Interviewer: The starting design is an antibody Fv against a DUF3757 domain-containing protein from Rhodobacterales, with each chain numbered sequentially.

Target: MLALGLIAVSNSAFAAPPLTCEGYEPDWFLTLTETQAQIRFGRKTDFEIPQSNIAEGQENWPRAYTLIADFDTAIVLVNEVSCALAGREWPITAHVLTQRGQTPILLTGCCTVAE

Starting design: VH: QVQLTESGPGLVAPSQSLSITCTVSGFSLAKNILHWVRQPPGKGLEWLVVIDYDDSKDYNSALKSRLSISKDNSKSQVFLKMNSLQTDDTAMYYCARGMPMDYWGQGTTLTVSS VL: DIELTQSPATLSVTPGDSVSLSCRASQSVDIDLHWYQQKSHESPRLLIKYDPAPESGIPSRFSGSGSGTDFTLSINSVETEDFGMYFCQQSDDFPYTFGGGTKLEIK

Predicted complex (target, then binder):
């Protein structure tokens, strides 16, 4: 009687790599890890990331991050799609929806894997 | 086209108050951050105060008891007040957009002299 | 307050020379360090933001490097229009302090 071993494929690639992102008009800059983010849009704001999700039905991309700070929240959406910015090609697109104040501001730009 | 223009009194006596206006065009104050920066003649830049798009404010530590900032989004104007002027407040006063500051006004000169 | 110390105070060079300007912070400012140029009787002009990211439209001879406390602005092959004052500024924490400046002048 042969014992069939189940190989559990642990998809540790579920964890997104750390990212640096930016955009223009308006200028903004984002550093993003699995658990923390910093958004530079006017002032610098430090966020915790209590959860992130891969799009339903997809393996790795796109991803959404919920960012929480005192009196501020943001949603970051990233996707592995070629992104042109300032005459360069970037491997990842980004959208950031800020929730500070009464009127949300949507930011767009590009990301690369942080070193 | 982004433009910032400062206007102010030019010459003020000691102990009086300064009131300067920054008028902007080509962008929305409701979505941007504005600073005041001064430069005494022949000297470096000194950051004074900021007003963010949500009206939060922060001040130069040494000057905050004498400074106030406000804005009127509908008029595209940012206002600086400084009280108790002294001769060492003589400087060029700039308004600037963003962080880092990507657009600057031409500046307005304030001379504090009796 | 975070103090920024720029050195040297004055740098005299011949056009075509390559130079480095130093900015040292009294504590880590992470990547939140910016460089401005100011020519005589002009407003400051942003050169480098979030060191080392250059501002759009800035000549490629300008570059920034560093992080934390030690930052450098490099100008490869100085041109005559580059003479003037150079300031660093940090935006890590309020107040958003400037360095004292470096004067780049013709030898």
């Amino acid at each position: 009687m042969l014992a069939l071993g189940l190989i559990a494929v642990s998809n540790s690639a579920f964890a997104a790599p750390p990212l640096t992102c930016e955009g223009y008009e308006p200028d903004w800059f984002l550093t993003l890890t699995e658990t923390q983010a910093q958004i530079r849009f006017g002032r610098k704001t430090d966020f915790e990331i209590p959860q992130s999700n891969i799009a339903e039905g997809q393996e790795n991309w796109p991803r959404a991050y919920t960012l929480i700070a005192d009196f501020d929240t943001a949603i970051v959406l990233v996707n592995e799609v070629s992104c042109a910015l300032a005459g360069r090609e970037w491997p990842i697109t980004a959208h950031v929806l800020t929730q500070r104040g009464q009127t949300p501001i949507l930011l767009t730009g590009c990301c690369t894997v942080a070193e | 086209q982004v433009q910032l223009t400062e206007s102010g009194p030019g010459l003020v006596a000691p102990s009086q108050s300064l009131s300067i206006t920054c008028t902007v065009s080509g962008f929305s104050l409701a979505k941007n951050i504005l600073h005041w920066v001064r430069q005494p003649p022949g000297k470096g830049l000194e950051w004074l105060v900021v007003i963010d798009y949500d009206d939060s404010k922060d001040y130069n530590s040494a000057l905050k008891s004498r400074l106030s900032i406000s804005k009127d989004n509908s008029k595209s104007q940012v206002f600086l007040k400084m009280n108790s002027l002294q001769t060492d407040d003589t400087a060029m006063y700039y308004c600037a957009r963003g962080m880092p500051m990507d657009y600057w006004g031409q500046g307005t000169t304030l001379t504090v002299s009796s | 307050d975070i103090e920024l110390t720029q050195s040297p105070a004055t740098l005299s060079v011949t056009p075509g020379d390559s130079v480095s300007l130093s900015c040292r912070a009294s504590q880590s400012v992470d990547i939140d360090l910016h460089w401005y140029q100011q020519k005589s009787h002009e407003s400051p002009r942003l050169l480098i933001k979030y060191d080392p990211a250059p501002e759009s439209g800035i000549p490629s001879r300008f570059s920034g490097s560093g992080s934390g406390t030690d930052f450098t602005l490099s100008i490869n092959s100085v041109e005559t229009e580059d003479f003037g004052m150079y300031f660093c500024q940090q935006s890590d924490d309020f107040p958003y302090t400037f360095g004292g400046g470096t004067k780049l002048e013709i030898k």

How does it sit?

Designer: All structures and effects here are model predictions, and real binding may differ. Heavy D52, Y53 and D54 gather around target R100. Light I31 and Y50 lie against target F29 and R40, while light D30, D32 and D92 form salt bridges in the target's R40/K44 patch. Heavy D102 and light E55 sit near a like charge, target D27.

Interviewer: What does the first step, heavy Y53→H/light I31→F/light Y96→F, do?

Designer: Predicted binding is much weaker, with no reliable pose. In CDR-H2, heavy Y53 covers target F41 and I105 and hydrogen-bonds to R100. Histidine may cover less, or phenylalanine may crowd light 31 in CDR-L1. The starting design remains the reference.

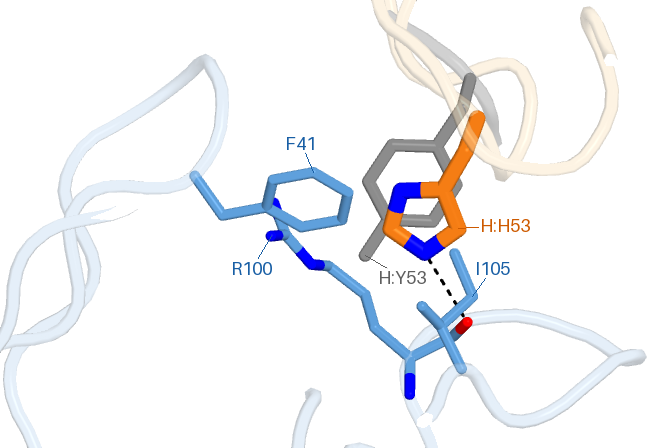
Heavy Y53→H beside target F41, R100 and I105, with the old side chain gray, the new orange and target residues blue. In every panel, a dashed line is a polar contact in that particular model; the discussion ignores those that don't recur across predictions.

Interviewer: And heavy K31→F/heavy D54→Q/heavy M99→Q/light I31→W?

Designer: Again, predicted binding is far weaker and the pose uncertain. Glutamine lacks the charge that pairs heavy D54 with target R100, and light 31 receives another bulky ring. Neither is tested alone.

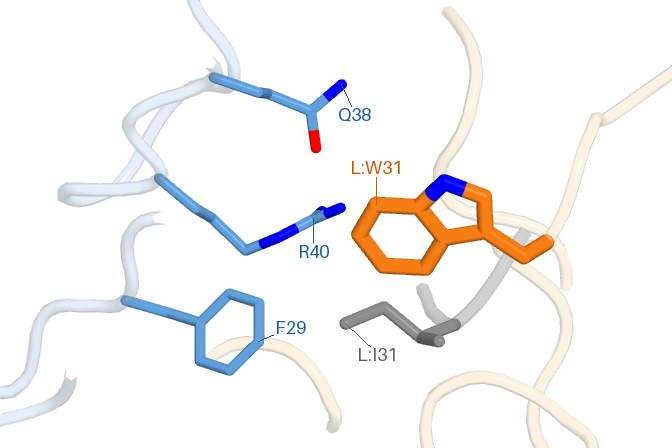
Light I31→W near target F29, Q38 and R40.

Interviewer: What about heavy D54→S/light I31→V/light D32→Q/light Y96→F?

Designer: Predicted binding is about unchanged, so the reference stays. The pose shifts, losing the salt bridges to target R100 and those from light 32, whose glutamine now hydrogen-bonds to target Q38. Light V31 still touches target F29, and light F96 in CDR-L3 meets R40. New contacts with target E22 and E25 may compensate.

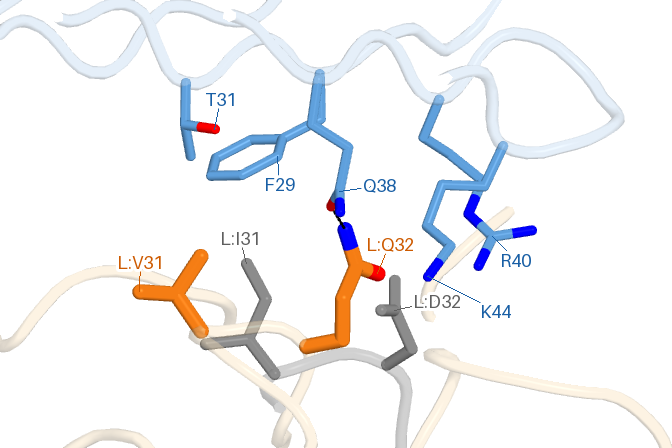
Light D32→Q/light I31→V with target F29, Q38, R40 and K44.

Interviewer: Next is heavy I33→T/heavy Y53→Q/light Y50→D.

Designer: That makes predicted binding much weaker, without a dependable pose. Polar groups replace the isoleucine against target G42 and the rings against F41 and F29, plausibly removing too much nonpolar surface.

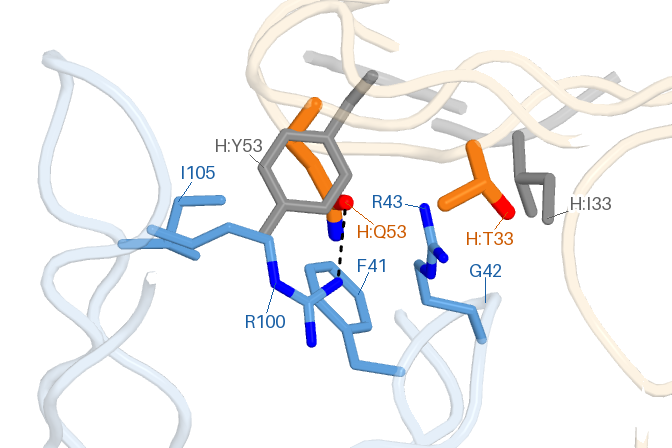
Heavy Y53→Q/heavy I33→T near target F41, G42 and R100.

Interviewer: How does heavy Y53→E/heavy R97→N/light Y50→F/light E55→A fare?

Designer: Predicted binding weakens. Heavy E53 pairs with target R100 but gives up F41 and I105, and heavy D54 loses its own bridge. In CDR-L2, light F50 keeps the tyrosine's contacts, while alanine removes the like charge near target D27, though light K49 no longer bridges to that residue.

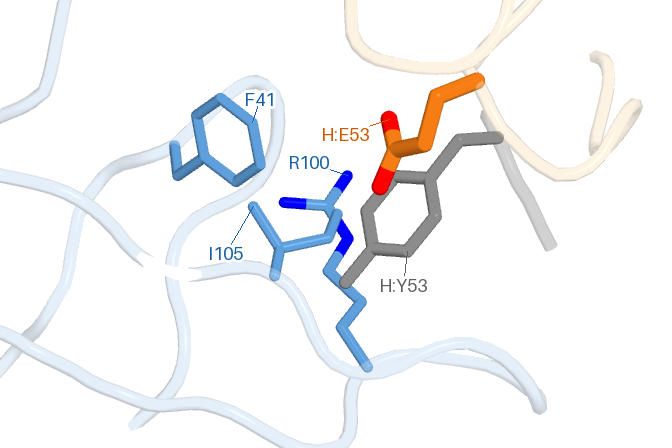
Heavy Y53→E with target F41, R100 and I105.

Interviewer: And heavy M99→L/light D32→G/light D92→E?

Designer: Here too, predicted binding is weaker. Glycine removes light D32's salt bridges to target R40 and K44. The longer light E92 reaches both, but apparently does not make up the loss, and light I31 leaves R40. Heavy 99 only grazes target G42 either way.

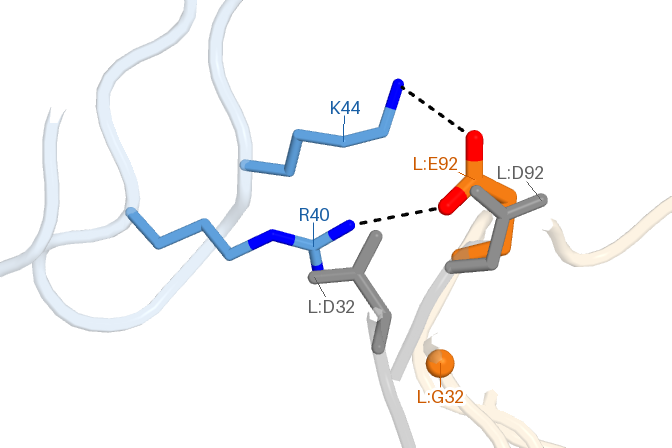
Light D92→E/light D32→G beside target R40 and K44.

Interviewer: What comes of heavy I33→V/light Y50→S/light D92→G?

Designer: Much weaker predicted binding, and no trustworthy pose. The light chain gives up both its ring against target F29 and R40 and an acid facing K44. Those seem larger losses than trimming heavy 33.

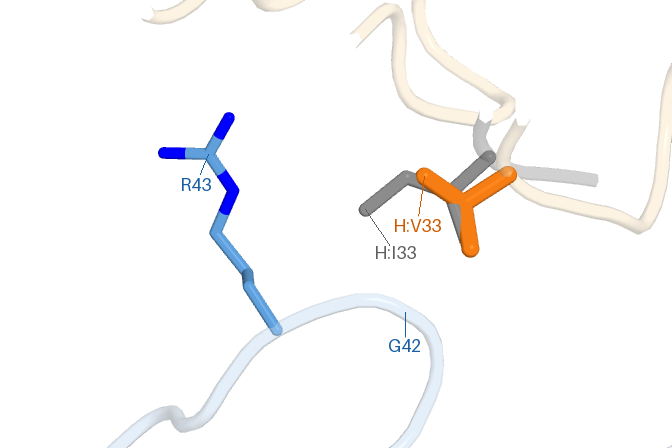
Heavy I33→V near target G42 and R43.

Interviewer: Then light D32→L/light Y50→W/light D92→G/light Y96→M?

Designer: Predicted binding is far weaker, with the placement unresolved. Both acidic partners of target K44 disappear, and tryptophan may be too large for light 50.

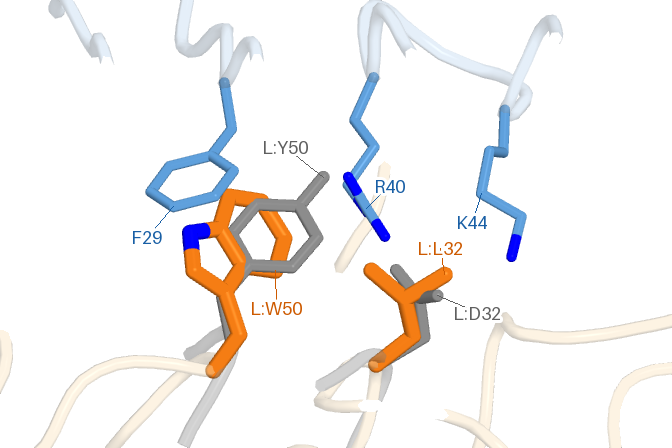
Light Y50→W/light D32→L laid onto the earlier pose, near target F29, R40 and K44.

Interviewer: What about heavy D52→Y/heavy Y53→M/heavy G98→S/heavy M99→T?

Designer: Predicted binding is stronger, and this becomes the reference. The pose shifts, and the salt bridges to target R100 go. Heavy Y52 lies against target G42 and R43, heavy M53 keeps a nonpolar contact with F41, and heavy S56 hydrogen-bonds to R43. In CDR-H3, heavy S98 gives target D27 a hydrogen bond that glycine's missing side chain cannot, and heavy R97 adds a salt bridge there. Light K49 now pairs with target E22. The credit belongs to the set.

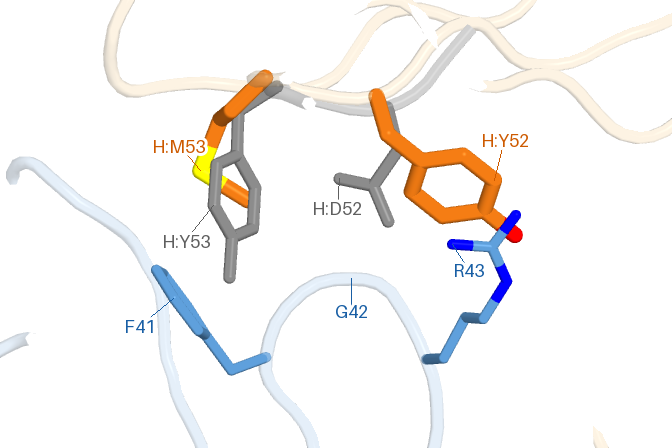
Heavy Y53→M/heavy D52→Y with target F41, G42 and R43, the old binder laid onto the new pose.

Interviewer: From there, heavy Y52→H/heavy D102→E/light I31→F/light K49→F?

Designer: Predicted binding becomes much weaker, and the pose is in doubt. Light K49, a framework residue, bridges to target E22 and hydrogen-bonds to Y24, which phenylalanine cannot do. Heavy 52's ring also shrinks, and heavy 102 stays acidic.

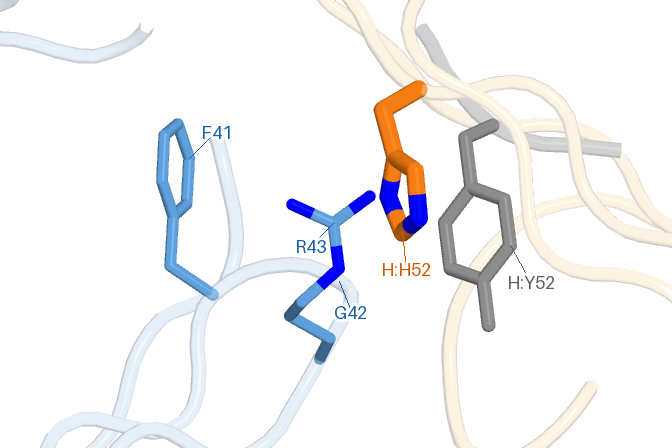
Heavy Y52→H near target F41, G42 and R43.

Interviewer: And heavy K31→I/light D30→S?

Designer: The pair gives stronger predicted binding and is carried forward. In CDR-H1, isoleucine rests against target P26, which lysine only brushes, a reasonable match for proline's nonpolar ring. Light 30 loses a hydrogen bond to target Q38, while light S56 gains contact with Y24, including a backbone hydrogen bond.

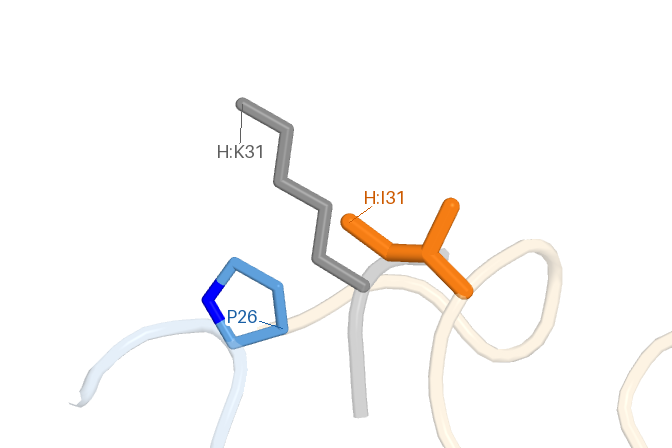
Heavy K31→I beside target P26.

Interviewer: How about heavy Y52→F/heavy S98→W?

Designer: Predicted binding is weaker. Tryptophan trades the hydrogen bond to target D27 for contact with F41 and G42, and heavy F52 keeps only R43. As the pose shifts, heavy I31 leaves target P26, heavy M53 leaves F41, and heavy R97 loses a bridge to E25. The added bulk seems to displace more than it contributes.

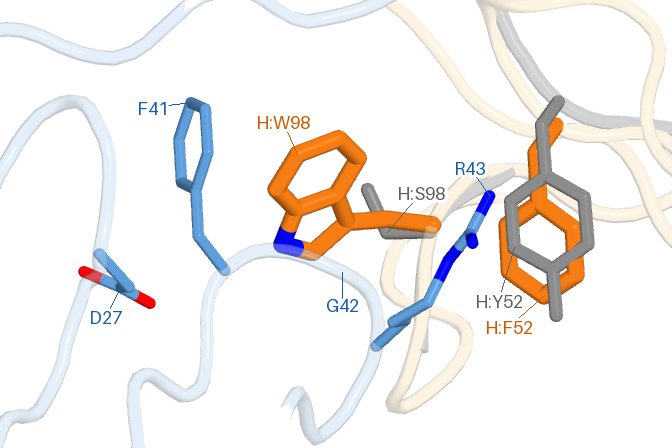
Heavy S98→W/heavy Y52→F with target D27, F41, G42 and R43, the old binder laid onto the new pose.

Interviewer: What does light A53→V/light P54→L do?

Designer: It leaves predicted binding much the same, and the reference stands. In CDR-L2, valine meets target F29 as alanine does, and leucine merely skims R88. Light S56 loses target Y24 at no evident net cost.

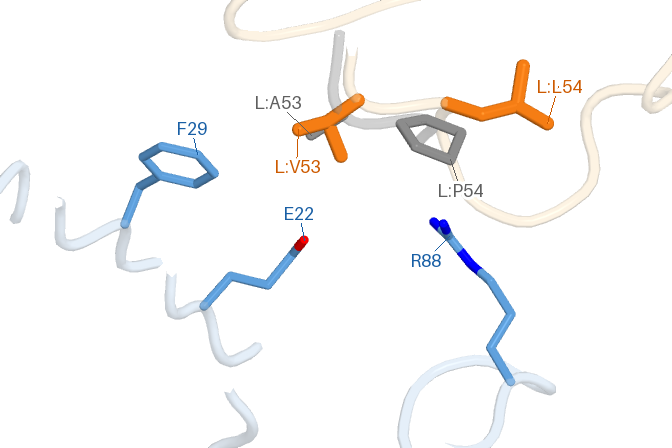
Light A53→V/light P54→L near target E22, F29 and R88.

Interviewer: Next, heavy R97→I/light Y50→I.

Designer: Predicted binding is far weaker, with no settled pose. Isoleucine cannot replace heavy R97's salt bridges to target E25 and D27, nor offer light Y50's flat face to F29 and R40. Either loss could be responsible.

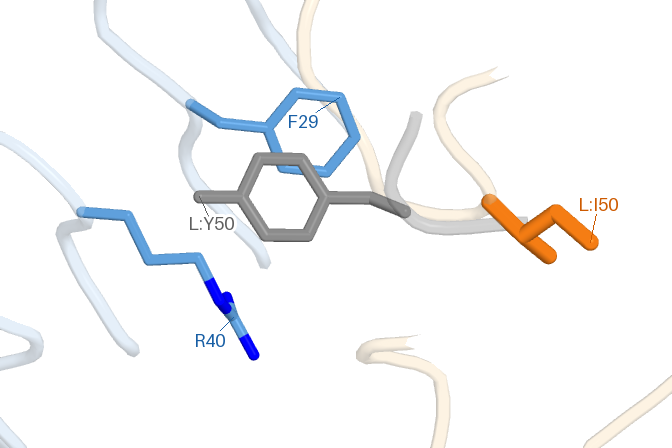
Light Y50→I laid onto the earlier pose, beside target F29 and R40.

Interviewer: And heavy S56→D/light P54→L?

Designer: The prediction is much weaker binding, without a reliable pose. The leucine is tolerated alongside light A53→V, so suspicion falls on replacing heavy S56, which hydrogen-bonds to target R43. An acid ought to suit arginine, and the contacts don't explain the result.

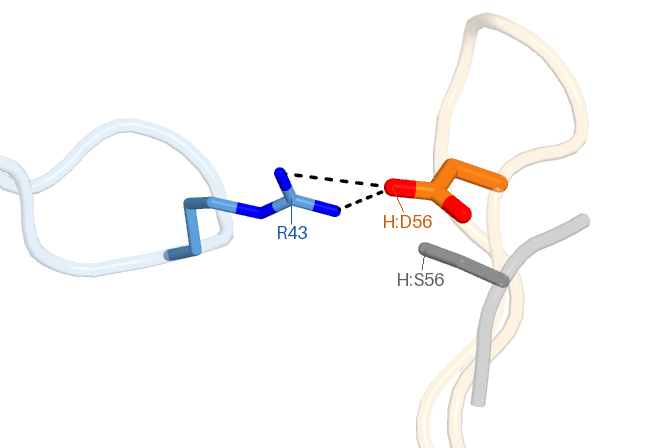
Heavy S56→D near target R43.

Interviewer: What about heavy I33→V/heavy L34→V/light P52→S?

Designer: Predicted binding strengthens, making this the reference. Heavy V33 still touches target G42, while the other edited residues make no lasting target contact. Heavy T99 gains a hydrogen bond to the backbone of target G42, and light D32 fits closer against K44, perhaps through small loop adjustments. Valine at heavy 33 is thus acceptable here, despite appearing in an earlier losing set.

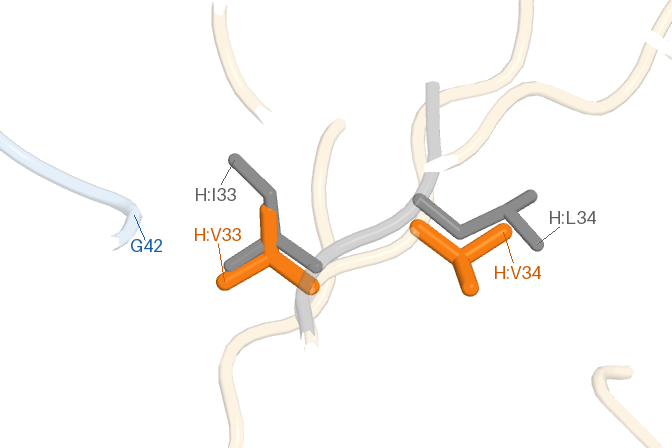
Heavy I33→V/heavy L34→V with target G42.

Interviewer: And heavy Y52→W/heavy S98→T/light K49→S/light A53→V?

Designer: Predicted binding is much weaker, and the pose unclear. Serine cannot preserve light K49's salt bridge to target E22, and the larger heavy-chain residues may fit poorly against target R43 and D27. The reference stays.

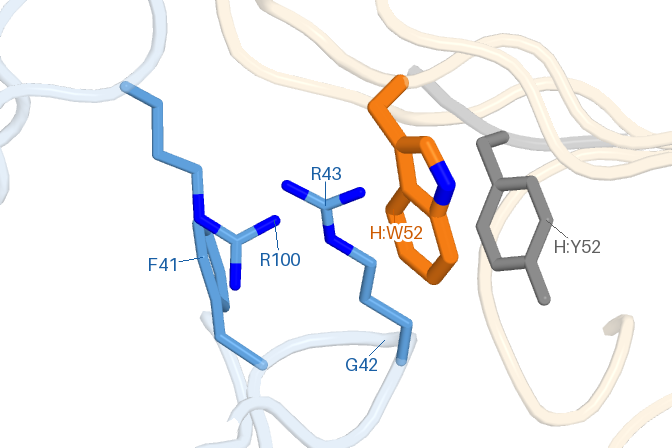
Heavy Y52→W near target F41, G42, R43 and R100.

Interviewer: Which design comes out best overall?

Designer: The one combining heavy K31→I/I33→V/L34→V/D52→Y/Y53→M/G98→S/M99→T with light D30→S/P52→S. Its predicted binding is much stronger than the starting design's, and its interface is modelled with confidence.

Final design: VH: QVQLTESGPGLVAPSQSLSITCTVSGFSLAINVVHWVRQPPGKGLEWLVVIYMDDSKDYNSALKSRLSISKDNSKSQVFLKMNSLQTDDTAMYYCARSTPMDYWGQGTTLTVSS VL: DIELTQSPATLSVTPGDSVSLSCRASQSVSIDLHWYQQKSHESPRLLIKYDSAPESGIPSRFSGSGSGTDFTLSINSVETEDFGMYFCQQSDDFPYTFGGGTKLEIK

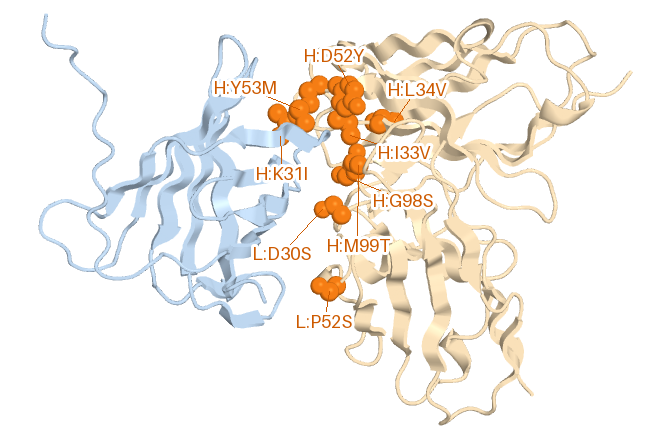
The final complex, with the target pale blue, the binder pale orange and side chains that differ from the start as orange spheres.

Interviewer: So what does this target want from a binder?

Designer: The predictions favor matching its charged patches. Target E25 and D27 take a positive partner at heavy R97, with a small hydrogen-bond donor at heavy S98, and target E22 takes light K49. Target R40 and K44 take light D32, with light D92 also facing K44. Target R43 takes heavy S56 and D58. The starting bridges to target R100 are dispensable, and heavy D102 remains a like charge near target D27.

Between those patches, the predictions favor closely fitted surfaces: heavy Y52 and V33 at target G42, heavy T99 bonding to its backbone, a nonpolar heavy M53 at F41, and light Y50's ring against F29 and R40.

They argue against large rings at light 31 or heavy 98, an acid at heavy 56, replacing the tyrosines at heavy 52 or light 50, and removing the charge at light 49 or heavy 97. Because every step combines edits, these warnings about single positions remain inferences.